User: The target is a bacterial polyketide cyclase.

Target sequence: MTGNGNEVQLEITRIVKAPLELVYSVWTQPEHLAAWWGPTGMELTVKALDVRPGGLFHYGMKSPEGFEMFGRFSYREVEAPTKLVYVTSFADSEGNIIRAPFSPVFPLEIITELTMTEEDGHTIITMKGGPINATEEEIQFYASMKGSMEQGFGGTFKQLDDYLAKLTA

Starting minibinder sequence: QKTKRERLEEILEEDPTYGGPYFYPLVKLLENNIITEEMLKEFIKMSPEEKMKFISRGMQKFYEAYKREKEEENQ

Expert: All structures and binding outcomes here are computed predictions, not measurements.

User: What would you expect E31D+K67Q in the binder to do to binding strength, if anything?

Expert: Probably weaken it, so the starting design remains the current lead. Helix 2 gets a shorter acid and helix 4 loses a positive charge, but neither design docks reliably, so contacts cannot explain the result.

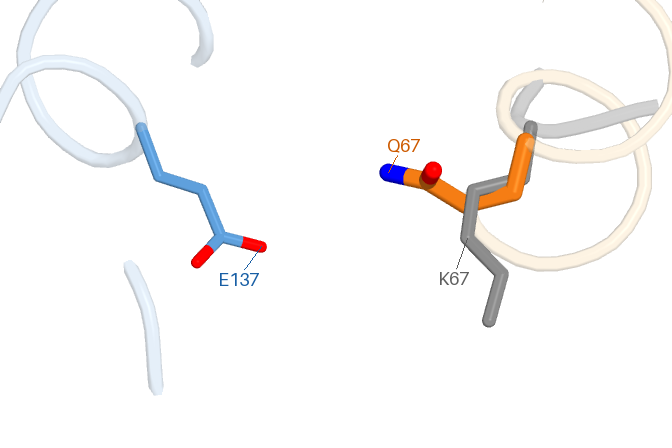
K67Q near target Glu137, with the old binder overlaid on the new pose, the old side chain gray, the new orange and target residues blue. Here and below, any dashes link polar atoms that lie close in one sampled model; the text counts only contacts that most of the models share.

User: Would K28Q+Y63F compromise the binder's hold?

Expert: Unlikely; the predicted hold tightens greatly, making this the current lead. A defined pose emerges. Binder Gln28, in helix 2, hydrogen-bonds to target Ser148 and the Ser144 backbone and rests against Met145. Binder Phe63, in helix 4, nestles among target Val105, Glu137, Gln140 and Phe141. A neutral amide and a ring without a hydroxyl plausibly suit these sites, though their contributions cannot be separated.

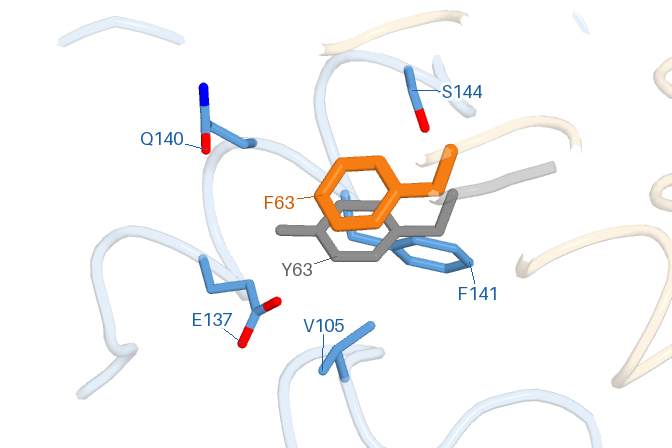
Y63F with target Val105, Glu137, Gln140, Phe141 and Ser144.

User: Would R5P+G20S+M52R bind more weakly than the current lead, or more strongly?

Expert: More weakly, by prediction. Binder Met52, in helix 4, lies against target Pro101 and Phe102, whereas arginine only grazes Pro101, suggesting that charge suits this nonpolar patch poorly. Binder Pro5 loses arginine's hydrogen bond to target Gln151 and may disturb helix 1. Binder loop position 20 stays peripheral.

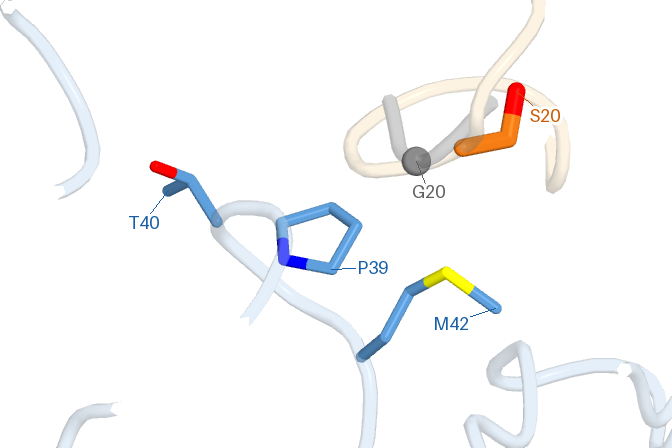
G20S with target Pro39, Thr40 and Met42.

User: Does R5E+T17G+Y18K impair binding?

Expert: No, modelled binding improves greatly, and this becomes the current lead. The mutated residues' contacts do not explain why. Binder Glu5 loses the hydrogen bond to target Gln151, loop residue Gly17 only brushes target Pro64 and Glu65 where threonine leaned on Glu65, and binder position 18 stays unengaged. The binder may settle differently, since its Pro21, Tyr24 and Pro25 now meet target Pro39, Gln151 and Met145, respectively.

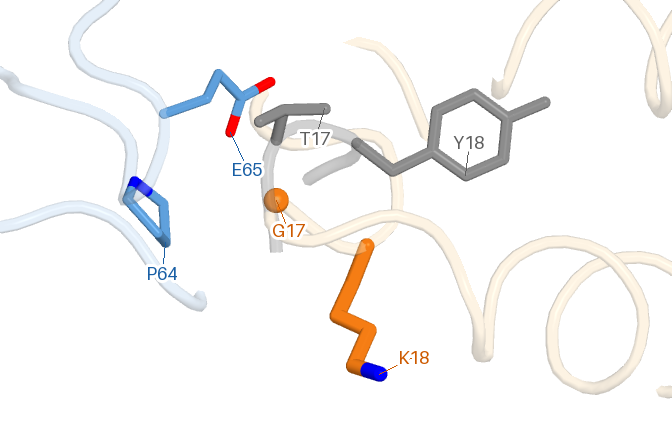
T17G+Y18K with target Pro64 and Glu65.

User: What is the expected affinity change for P21V+Y24L+I55E?

Expert: A large predicted decrease. Binder Tyr24, in helix 2, spans target Ser148, Gln151 and Gly152, its backbone hydrogen-bonding to Ser148; leucine merely skims Ser148. Binder Val21 keeps target Met42 but loses Pro39, and binder Glu55 gives up a faint contact with target Phe102. Losing the ring may matter most, but that is not isolated.

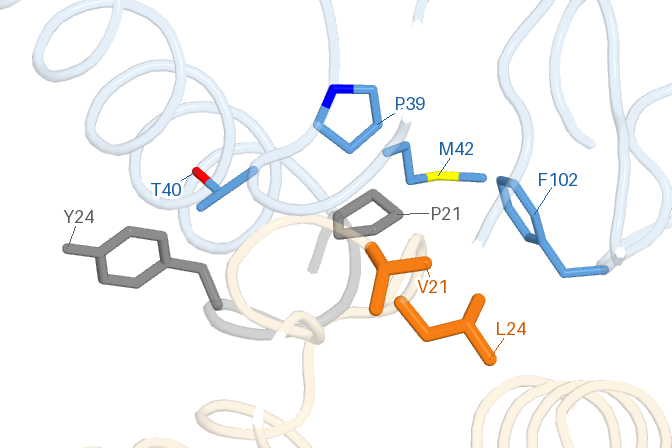
Y24L+P21V with target Pro39, Thr40, Met42 and Phe102, the old binder overlaid on the new pose.

User: Say the binder carries S56V+K67Q. Gain, loss, or no real change?

Expert: A large predicted loss, with no reliable pose left. In the current lead's helix 4, Ser56 hydrogen-bonds to the backbone of target Phe102, and binder Lys67 forms a salt bridge with target Glu137. Valine lacks the hydroxyl and glutamine the charge, so either could be responsible.

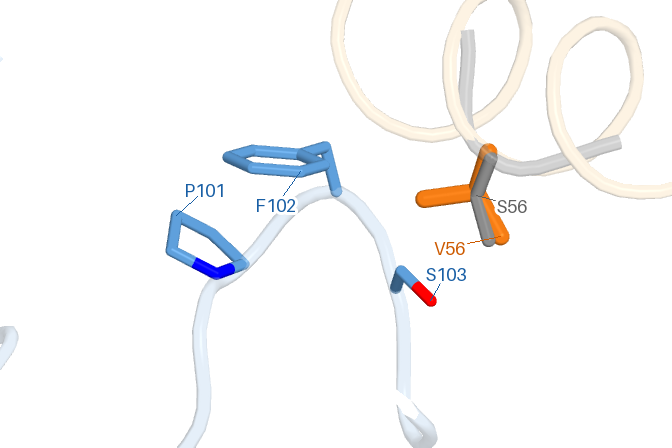
S56V with target Pro101, Phe102 and Ser103.

User: What would you expect Y24N+F62K+F63Y to do to binding?

Expert: It is expected to weaken it greatly. Binder Asn24 hydrogen-bonds to the target's Gly152 backbone but loses Ser148 and Gln151. In binder helix 4, Lys62 trades ring packing against target Ser144 for a hydrogen bond to its backbone, and binder Tyr63 loses target Val105. The new polar bonds apparently cannot replace the lost packing.

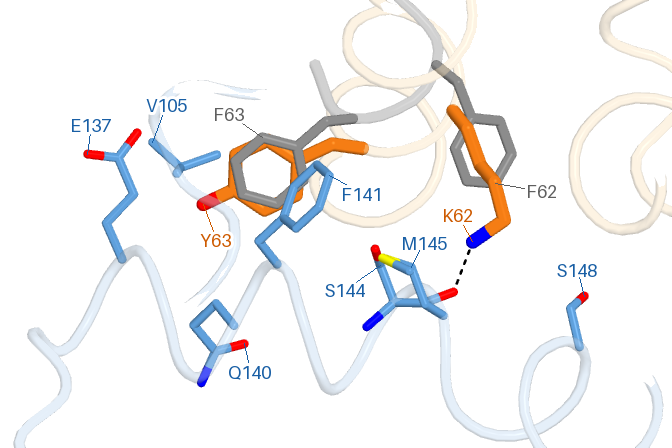
F63Y+F62K with target residues including Val105, Glu137, Phe141 and Ser144.

User: Would S56V+K67R compromise the hold?

Expert: Yes, the predicted hold loosens severely, and docking again becomes uncertain. Arginine retains the charge that paired with target Glu137, so suspicion falls on binder Val56, whose side chain cannot hydrogen-bond to target Phe102. Still, valine is not tested alone.

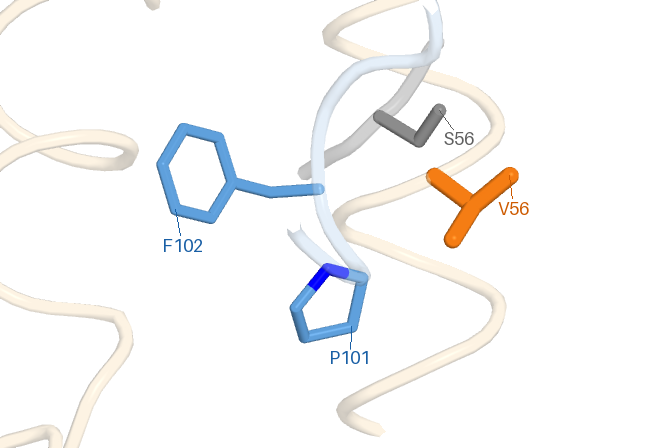
S56V with target Pro101 and Phe102.

User: Would G17Y+M59I bind more weakly or more strongly?

Expert: More weakly, the prediction says. Binder Tyr17 reaches target Ser63 and Phe67, while Ile59, in binder helix 4, keeps methionine's partners, target Phe102 and Phe141. The contacts offer no clear cause; the loop may need glycine's flexibility, or beta-branched isoleucine may sit poorly in the helix.

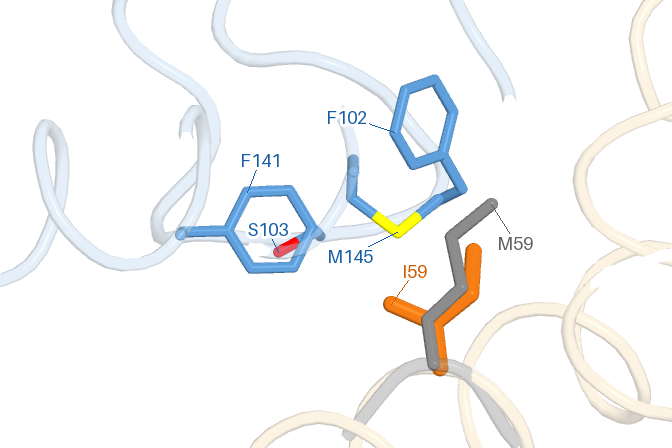
M59I with target Phe102, Ser103, Phe141 and Met145.

User: Does G58N+M59L impair binding?

Expert: No, computed binding improves, and this is now the current lead. Binder Leu59 keeps target Phe102 and exchanges Phe141 for Met145. Binder position 58 makes no lasting contact before or after. Leucine, which favors helices, may fit this nonpolar patch better, though asparagine could contribute indirectly.

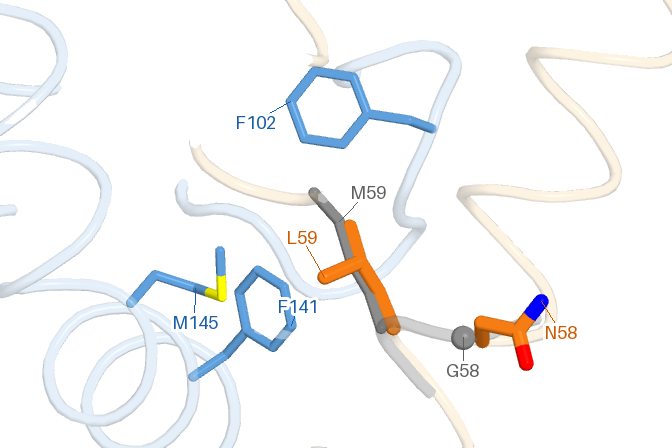
M59L+G58N with target Phe102, Phe141 and Met145.

User: What affinity change is expected for P21I+S47T?

Expert: None to speak of is predicted, so the current lead stays. Binder Pro21 contacts target Met42 and Met69; isoleucine keeps Met69 and swaps Met42 for Pro39 and Phe102, seemingly an even nonpolar trade. Binder loop position 47 stays off the target.

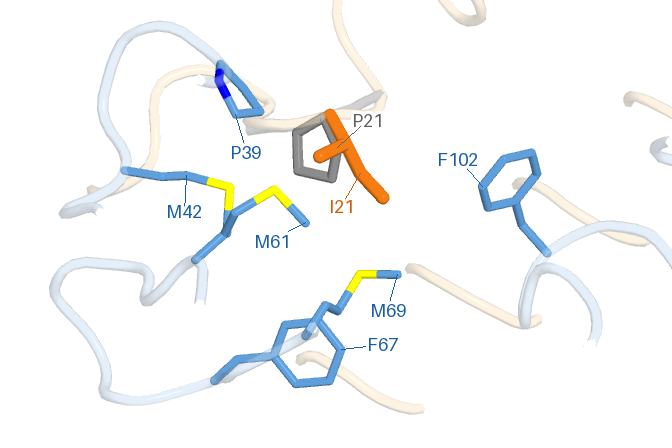
P21I with target residues including Pro39, Met42, Met69 and Phe102.

User: Suppose the binder has P21L+Y24F+F63Y. Gain, loss, or no real change?

Expert: A large modelled loss. Binder Leu21 meets target Met69, Phe90 and Phe102 but leaves Met42. Binder Phe24 loses target Gln151 and the backbone hydrogen bond to Ser148. Binder Tyr63 bonds to the target's Glu137 backbone but again loses Val105. A hydroxyl may thus help at binder position 24 and hurt at 63, though neither effect is isolated.

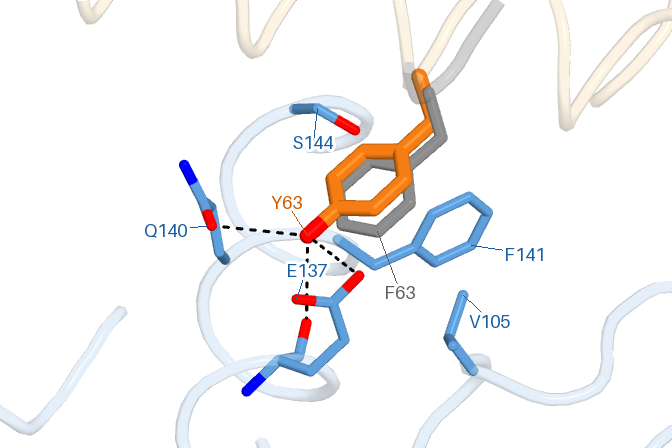
F63Y with target Val105, Glu137, Gln140, Phe141 and Ser144.

User: What would you expect from Y24D+Q28E?

Expert: Weaker binding is expected. Binder Asp24 hydrogen-bonds to target Ser148 and Gly152 but lacks the ring's packing. Binder Glu28 bonds to the target's Ser148 backbone, giving up glutamine's contacts with Ser144 and Met145. Two acids probably suit this uncharged stretch poorly.

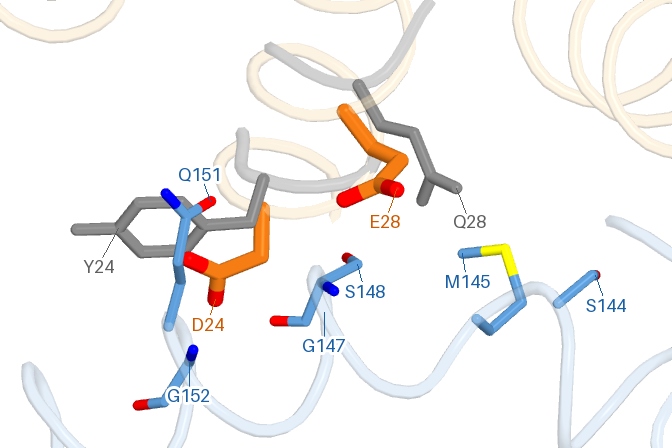
Y24D+Q28E with target residues including Ser144, Met145, Ser148 and Gly152.

User: Would Q1H+P21I loosen the hold?

Expert: Unlikely; the predicted hold is about the same, and the current lead stands. The binder's first residue stays unengaged, and its Ile21 again trades target Met42 for Pro39 and Phe102, suggesting some tolerance at this loop position.

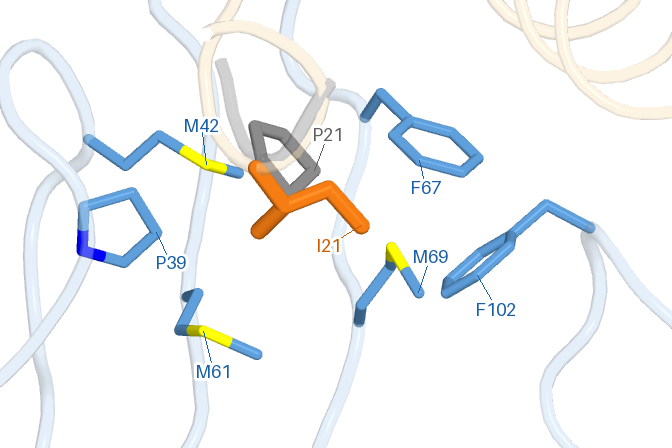
P21I with target Pro39, Met42, Met61, Phe67, Met69 and Phe102.

User: Would the P16K+S56W variant bind more weakly or more strongly?

Expert: More weakly, as modelled. Binder Lys16 rests against target Glu65, which the loop's proline only grazed. Binder Trp56 covers target Phe102, Ser103 and Pro104 but loses serine's hydrogen bond to the Phe102 backbone. As with valine, that missing bond is a plausible cost.

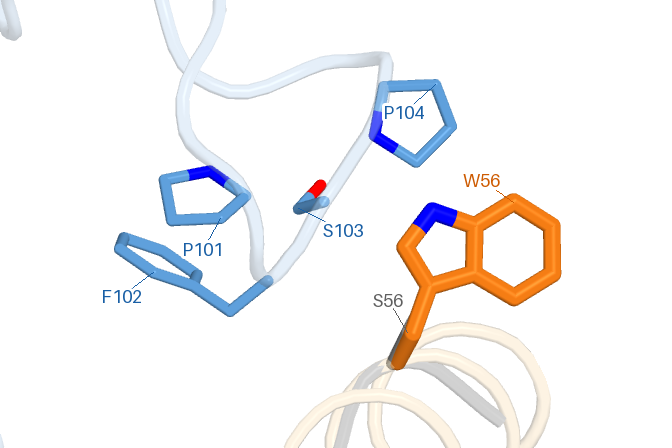
S56W with target Pro101, Phe102, Ser103 and Pro104.

User: Which design is best overall, and what does this target want?

Expert: The best carries K28Q+Y63F, R5E+T17G+Y18K and G58N+M59L, and is predicted to bind far better than the start.

Final sequence: QKTKEERLEEILEEDPGKGGPYFYPLVQLLENNIITEEMLKEFIKMSPEEKMKFISRNLQKFFEAYKREKEEENQ

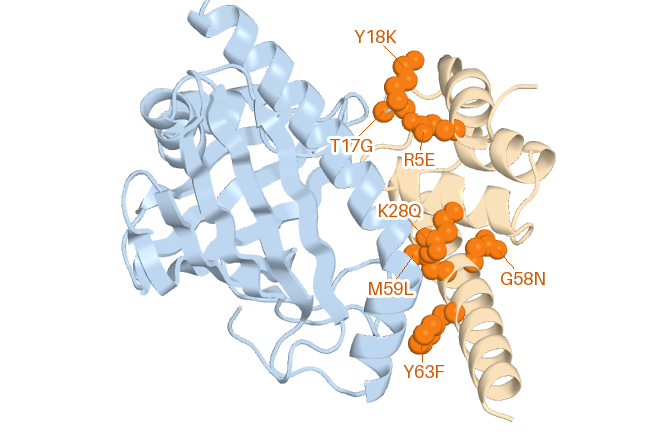
The final complex, with the target pale blue, the binder pale orange and side chains differing from the start as orange spheres.

The predictions favor a nonpolar face on binder helix 4: Met52 and Leu59 around target Phe102, Phe62 against target Ser144 and Met145, and Phe63 beside target Val105 and Phe141. On the same helix, small, polar Ser56 bonds to the target's Phe102 backbone, and positive Lys67 pairs with target Glu137.

On binder helix 2, they favor the Tyr24 ring and the neutral Gln28 amide along the target helix around Ser148. In the binder's preceding loop, glycine appears to suit position 17, and proline or isoleucine position 21.

Because mutations come in groups, individual preferences remain inferences. The predictions argue against charges at binder positions 52 and 62, acids at 24 and 28, tyrosine at 63, and replacing Tyr24 or Ser56.